The target is a type II toxin-antitoxin system RelE/ParE family toxin from Photobacterium leiognathi.

Target sequence: MSNTVFYTKTFNNTVDERINHLSQWNDKNSVIDKILTLIGKFEDNVTANPTMYAISPELLDIGHSGVRVFKHDGFKVLYKYDDVDNTIHALLLISDKQDLVKSLIEHCLIYR

Starting antibody Fv, with VH and VL each numbered sequentially: VH: DVQLQESGPGLVKPSQSLSLTCTVTGYSIISTFNWNWIRQFPGNELEWMGYISTRGGTLYNPSLKSRISITRDTSKNQFFLQLNPVTTEDTATYYCARSWGFPNGFDYWGQGTLVTVSA VL: DIKMTQSPSLMSASPGEKVTMTCSASSSVNFVYWYQQKPRSSPKPWIYLSPSSSSGVPARFSGSGSGTSYSLTISSMEAEDAATYYCQQSDSAPFTFGAGTKLEIK

Backbone model:
Amino acid sequence: MSNTVFYTKTFNNTVDERINHLSQWNDKNSVIDKILTLIGKFEDNVTANPTMYAISPELLDIGHSGVRVFKHDGFKVLYKYDDVDNTIHALLLISDKQDLVKSLIEHCLIYR
Amino acid sequence: DVQLQESGPGLVKPSQSLSLTCTVTGYSIISTFNWNWIRQFPGNELEWMGYISTRGGTLYNPSLKSRISITRDTSKNQFFLQLNPVTTEDTATYYCARSWGFPNGFDYWGQGTLVTVSA
Amino acid sequence: DIKMTQSPSLMSASPGEKVTMTCSASSSVNFVYWYQQKPRSSPKPWIYLSPSSSSGVPARFSGSGSGTSYSLTISSMEAEDAATYYCQQSDSAPFTFGAGTKLEIK
């Protein structure tokens, strides 16, 4: 069966933040097209092979297991794969590695 | 120049199956986008019915879950709607439409085909 | 399911008037699309990921809003703007539409 991707509310918020941030310096329609193309590549790659991308050792070290990182074009998409129901949950979109832990704290994904 | 066109019977009897074809030109249905069916009732209300993705995965509106099937023929660049069984409440104009996988906004629509369900 | 409620269902405006119509979501959403539909035509994407406009949409159209409250504004009504406008949330399936606002020219 084909894998299905679900986008969490937190993911939606981080996409909106990224579009708004980049639009300060760039044409908004161009920013939207770039972000949607990136998400399309994410979806295409993870539905083909959900375990292709490595589990994040940084997040594992602080107690969050099973979070995988897709990287493309200076962005990261954090996701989980559930192999019982063949679902993929997109959790966060961020611009680089140094935003990883800060972004998770800001979106209440890690602070317990 | 992406174009979508619906085809199929305009009249279907209650308790039978509704079958429609969407023919896509100017873009491959296995490339990037989701391929959707959307209907518009006589009171103009719009309802998203479901999609088939680039890899053949489907997602359906829960309101239709036991009655709907979306399939494709990638060699003809076509995708299909089956709704079985139908009632008179399924009378609507049926559109096929293209969307990104995220977010699901519909950037290209077919012209629509009226399907009347009547005894 | 996220319910989208449009208001008003019907409105009229004279040429040159400012027009505002609203779309309210039953829970917070980030991604709202607007469609323009004229009689015997399919809906056309009009406002792209509110507030951005689709290519070819006149500059007098703008979208705004966040959370549960979104609006479409025409800064100066023209006769060709008479149509029905639908909002749609694209955050989560089932992707749902408002019932539409029919805009007529006076």

All structures and outcomes described here are computed predictions, not experimental measurements.

Design 1 combines VH R55N, G101S and F102I with VL N30S. Originally, VH R55 contacts target S2, D44, T47 and A48, VH G101 grazes target Y7 and E43, VH F102 lies against target Y7, F11, N12, V15 and I39, and VL N30 hydrogen-bonds to target N13 and D16. The takeaway is that predicted binding deteriorates sharply. No reliable binding arrangement emerges, so the contacts cannot identify a cause.

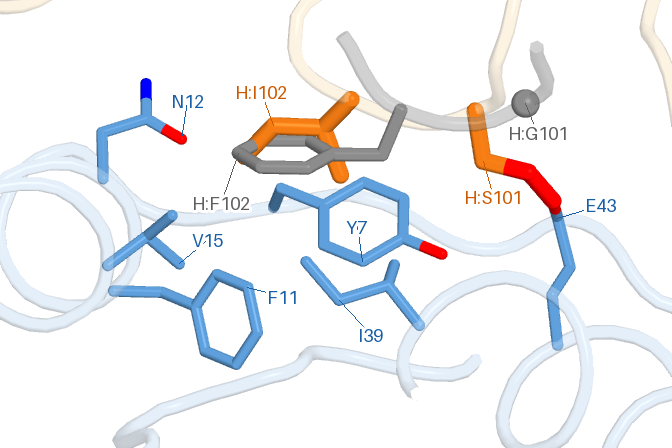
VH F102I and G101S near target Y7, F11, N12, V15, I39 and E43, with old side chains gray, new ones orange and target residues blue. Only one of the repeated predictions is pictured each time, with dashes for its possible hydrogen bonds; the discussion ignores those that don't recur across predictions.

Design 2 makes VH G101K alone, replacing the CDR-H3 glycine that skims target Y7 and E43. The model indicates greatly improved binding. The lysine lies along target G40 and E43 and forms a salt bridge with D44, while VH T54 gains a hydrogen bond to target D44. A long, positive side chain probably suits this acidic patch, which glycine leaves unfilled. This design becomes the baseline.

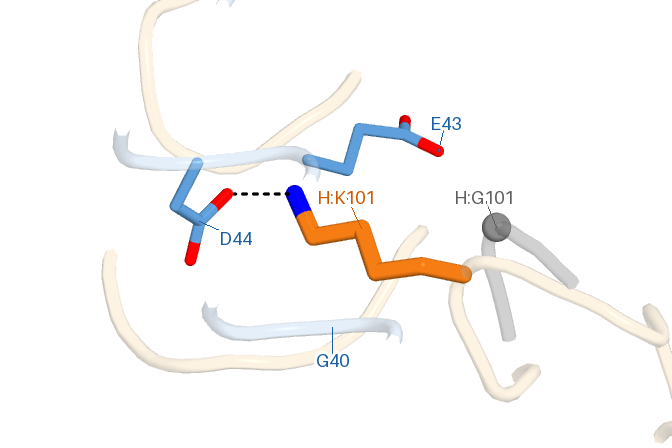
VH G101K with target G40, E43 and D44.

Design 3 introduces VH G57N at a CDR-H2 position with no persistent target contact. According to the structural model, it decreases binding. The asparagine also makes no lasting contact, and VH R55 leaves target A48. The loop may favor glycine's flexibility, but the contacts give no clear explanation.

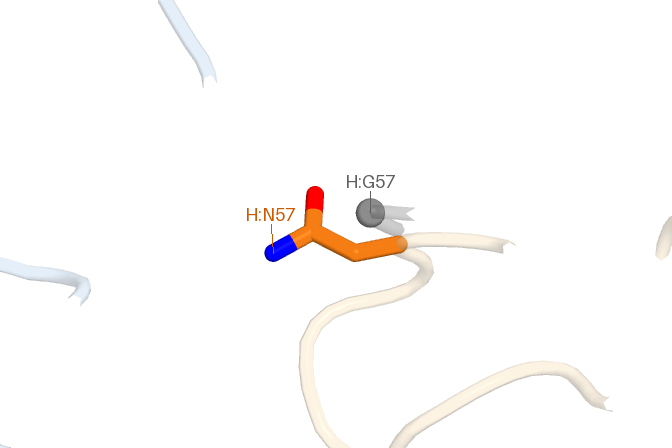
VH G57N, with no target residue close enough to be drawn.

Design 4 makes VL F31W, enlarging a ring that rests against target N12 and V15. Carrying it, the modelled complex appears much less stable than the baseline. Tryptophan keeps those contacts, but neighboring VL N30 loses target D16 and VL L49 loses target L36. The larger ring probably disturbs the fit around it.

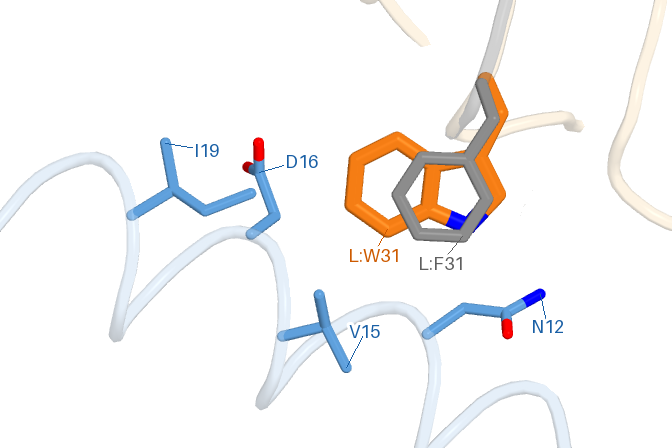
VL F31W with target N12, V15, D16 and I19.

Design 5 makes VH F102I alone, where the baseline ring meets target Y7, F11, N12 and I39. The upshot is that predicted binding falls steeply. Isoleucine retains target Y7 and I39 but loses F11 and N12, suggesting that hydrophobicity cannot replace the ring's shape and reach.

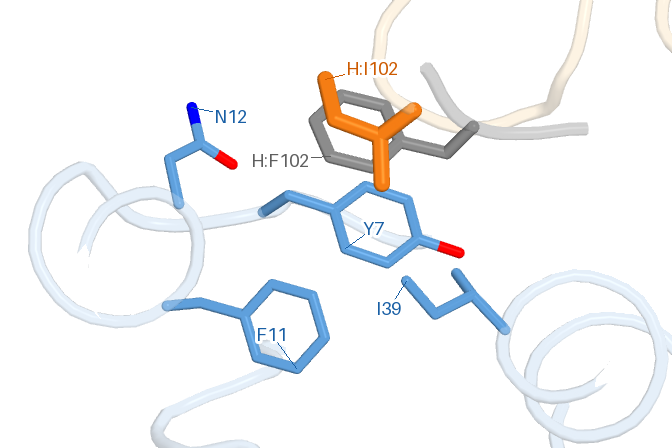
VH F102I with target Y7, F11, N12 and I39.

Design 6 combines VH R55K with VL N30R, P51Q and D91Q. In the baseline, VH R55 contacts target A48 and the D44 backbone, and VL N30 hydrogen-bonds to target K9, N13 and D16. VL P51 grazes target K28, and VL D91 grazes target K9 and N12. The model output is severely impaired binding. VH K55 keeps only target A48, VL R30 keeps only target N12, and neither glutamine engages appreciably. The lost hydrogen bonds at VL 30 are a plausible cause, though no change is isolated.

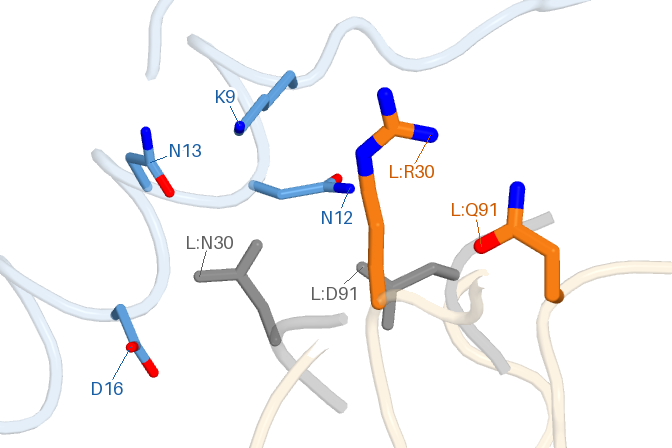
VL N30R and D91Q with target K9, N12, N13 and D16.

Design 7 introduces VL S52M, where serine brushes target K28, N29 and I32. According to the model, binding is essentially unaffected. Methionine fits more closely against the same residues, but burying this partly polar surface apparently gains little. The baseline keeps serine.

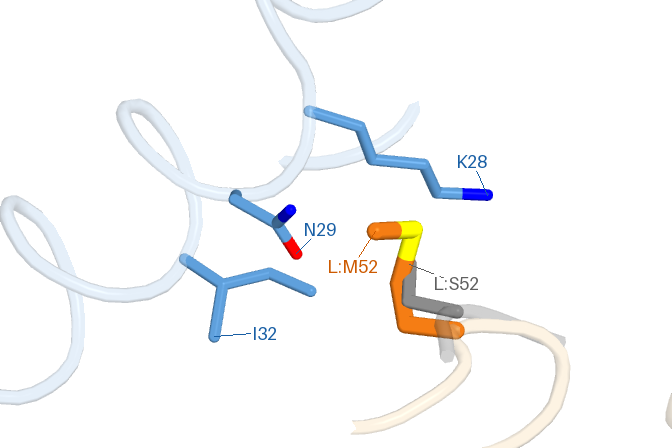
VL S52M with target K28, N29 and I32.

Design 8 combines VH W100Y and F102H with VL S53L and D91E. VH W100 lies against target D33, L36 and T37, and VH F102 against target Y7, F11, N12 and I39. VL S53 has a backbone hydrogen bond with target N29, while VL D91 grazes target K9 and N12. With these changes, the modelled complex appears about as stable as the baseline. VH Y100 hydrogen-bonds to target D33 and VH H102 to target N12, but contacts with target T37 and F11 disappear, as does the VL 53 bond. Gains and losses may cancel, and the changes are not retained.

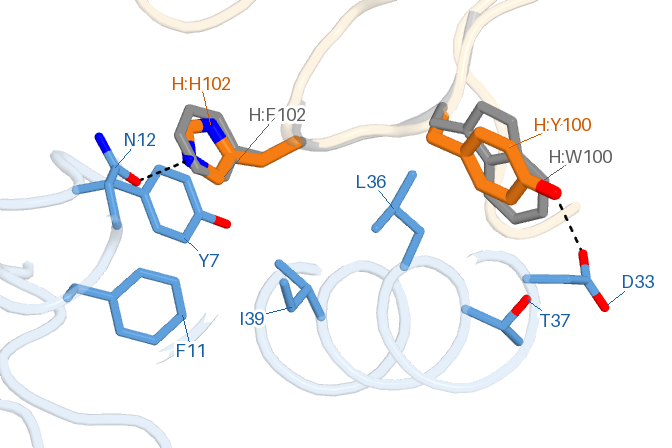
VH F102H and W100Y with target Y7, F11, N12, D33, L36, T37 and I39.

Design 9 makes VH R55V, removing an arginine that touches target A48 and hydrogen-bonds to the D44 backbone. In short, predicted binding holds steady. Valine does not engage the target, so the arginine's contacts seem dispensable in this background. The baseline is unchanged.

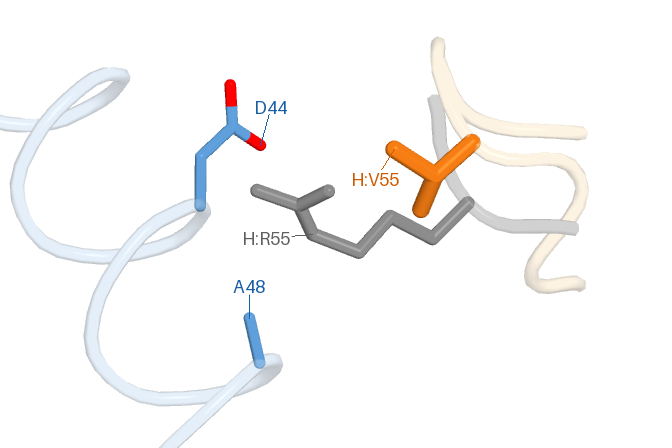
VH R55V with target D44 and A48.

Design 10 combines VL S28D, N30Q, Y33I and S53Y. These positions originally hydrogen-bond to target K9 (VL S28), hydrogen-bond to target K9, N13 and D16 (VL N30), graze target L36 (VL Y33) and form a backbone bond with target N29 (VL S53). The model reports greatly impaired binding. The antibody shifts on the target: VL D28 and I33 are disengaged, VL Q30 holds only target K9, and VL Y53 meets target N12, V15 and I19. Disruption of the CDR-L1 bonds may contribute, but the shift obscures individual effects.

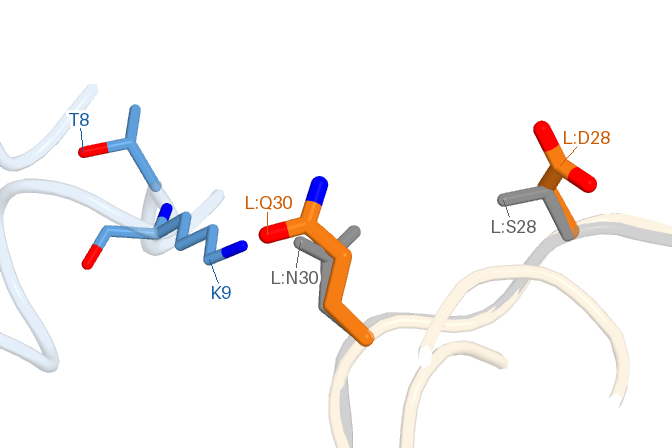
VL N30Q and S28D with target T8 and K9, the old binder overlaid on the new pose.

Design 11 makes VL N30W alone, replacing the amide that bonds to target K9, N13 and D16. According to the structural model, binding decreases strongly. Tryptophan covers these residues and target N12 but forms none of the hydrogen bonds. This polar patch apparently needs well-placed bonding partners more than bulk.

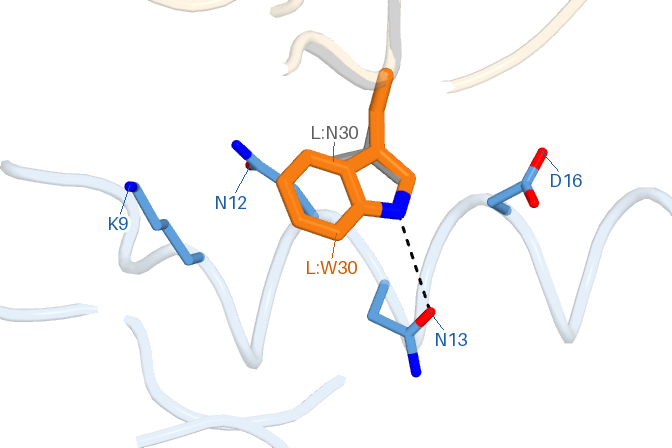
VL N30W with target K9, N12, N13 and D16.

Design 12 introduces VL S28A, removing a hydroxyl that hydrogen-bonds to target K9. The modelled complex appears as stable as the baseline. Alanine only brushes the lysine, so this bond probably contributes little. Serine stays.

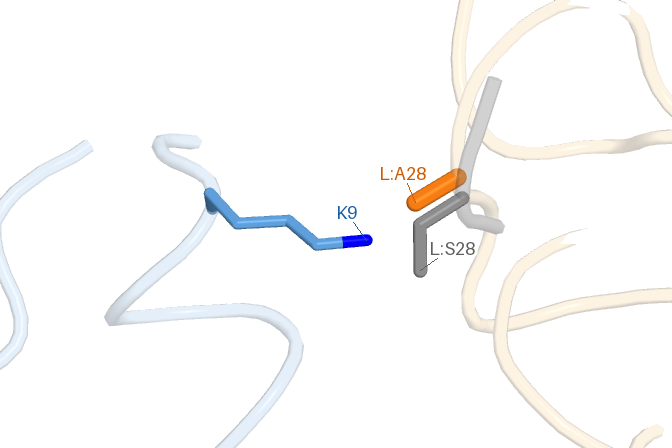
VL S28A with target K9.

Design 13 makes VH F102V, again replacing the ring against target Y7, F11, N12 and I39. The takeaway is that predicted binding deteriorates greatly. Like isoleucine, valine keeps only target Y7 and I39, supporting the inference that branched aliphatic side chains fill this site poorly.

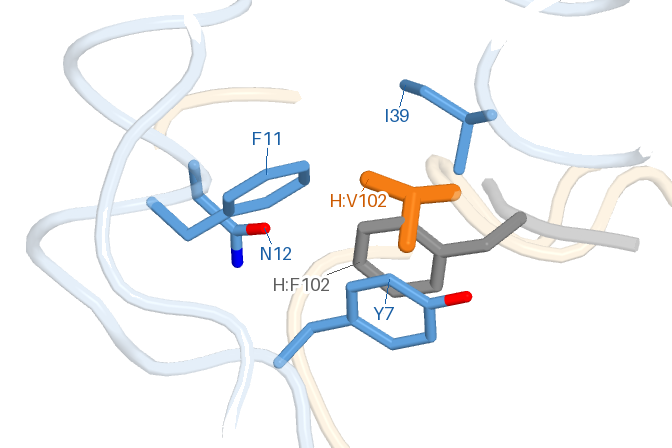
VH F102V with target Y7, F11, N12 and I39.

Design 14 combines VH T32D, W100Y and F102H with VL Y48R. VH T32 grazes target D44, VH W100 and F102 sit as described for design 8, and the framework residue VL Y48 touches target I32 and hydrogen-bonds to D33. The model output is improved binding. VH D32 forms a salt bridge with target K41. VL R48 forms one with target D33, keeps I32 and hydrogen-bonds to N29. VH Y100 and H102 again bond to target D33 and N12. Because those two changes also occur in the neutral design 8, the new charge pairs are a plausible source of the gain, although neither is tested alone. All four changes enter the baseline.

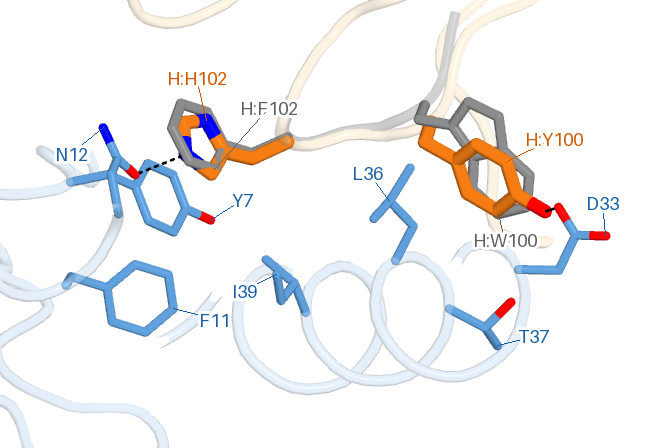
VH F102H and W100Y with target Y7, F11, N12, D33, L36, T37 and I39.

Design 15 combines VH Y51G and T54L with VL S28M and V29I. VH Y51 skims target E43 and VH T54 hydrogen-bonds to target D44, while VL S28 bonds to target K9 and VL V29 grazes it. According to the model, these changes decrease binding. VH G51 makes no contact, VH L54 touches target D44 without bonding, and both VL residues only brush target K9. Leucine beside a carboxylate, or loss of the tyrosine's structural support, could be responsible.

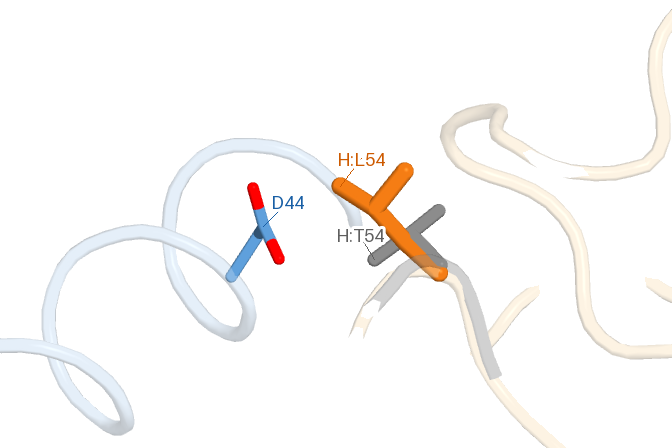
VH T54L with target D44.

Design 16 makes VL F31S, removing the ring against target N12 and V15. Carrying it, the modelled complex appears far less stable than the baseline. Serine reaches neither residue consistently. Together with design 4, this suggests a site closely matched to phenylalanine's size.

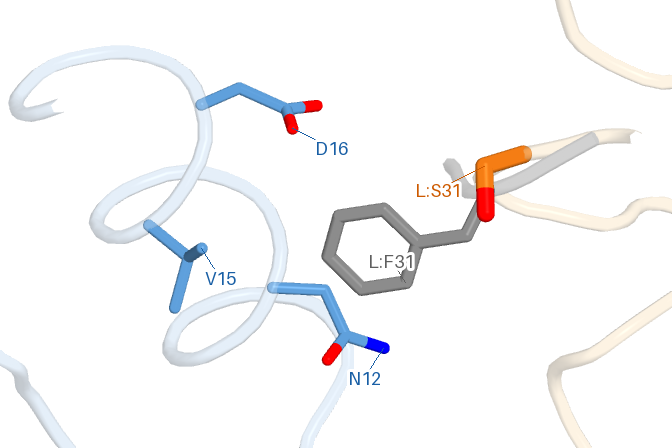
VL F31S with target N12, V15 and D16.

Design 17 combines VH R55H, Y100H, K101H and H102W. In the baseline, VH R55 contacts target D44, T47 and A48, VH Y100 bonds to target D33, VH K101 forms a salt bridge with target D44, and VH H102 contacts target Y7, N12 and I39. The upshot is that predicted binding drops sharply. VH H55 keeps only target D44, VH H100 loses target D33, and VH W102 loses target I39. VH H101 trades the salt bridge for a hydrogen bond, probably because histidine is mostly uncharged. Any of these losses may contribute.

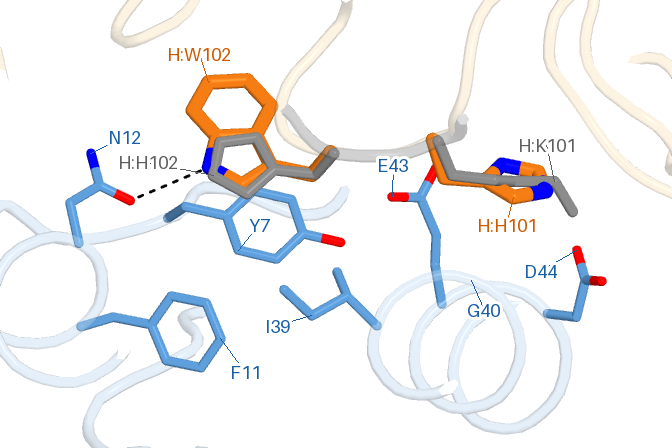
VH H102W and K101H with target Y7, F11, N12, I39, G40, E43 and D44.

Design 14 is the best overall, carrying VH T32D, W100Y, G101K and F102H and VL Y48R. Its interface is modelled with confidence, and it is predicted to bind far better than the starting antibody.

Final sequence: VH: DVQLQESGPGLVKPSQSLSLTCTVTGYSIISDFNWNWIRQFPGNELEWMGYISTRGGTLYNPSLKSRISITRDTSKNQFFLQLNPVTTEDTATYYCARSYKHPNGFDYWGQGTLVTVSA VL: DIKMTQSPSLMSASPGEKVTMTCSASSSVNFVYWYQQKPRSSPKPWIRLSPSSSSGVPARFSGSGSGTSYSLTISSMEAEDAATYYCQQSDSAPFTFGAGTKLEIK

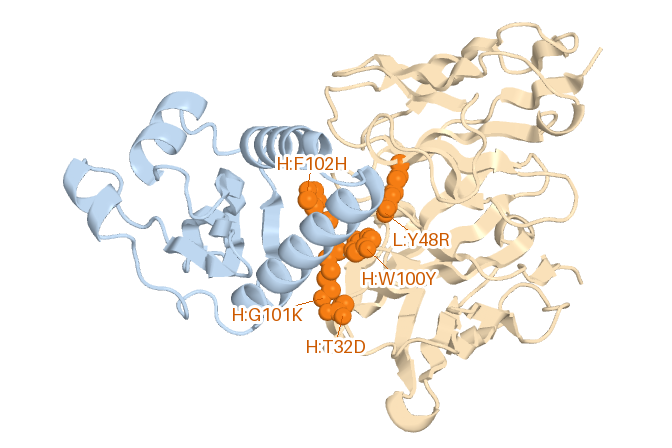
The final complex, with the target pale blue, the binder pale orange and side chains that differ from the start shown as orange spheres.

Against this largely helical surface, the predictions favor complementary charges and closely fitted rings. The clearest gain comes from lysine at VH 101, facing target E43 and D44. Aspartate at VH 32 opposite target K41 and arginine at VL 48 opposite target D33 are favored as part of a combination, along with tyrosine at VH 100. VH 102 suits phenylalanine or, in the combinations tested, histidine, reaching target Y7, N12 and I39. VL 31 favors phenylalanine against target N12 and V15, and VL 30 favors asparagine bonded to target K9, N13 and D16.

The predictions disfavor branched aliphatic residues at VH 102, a much larger or smaller residue at VL 31, bulk in place of hydrogen bonds at VL 30, and asparagine at VH 57. VH 55, VL 28 and VL 52 each tolerate the single change tested, so a contact gained or lost there need not alter predicted binding.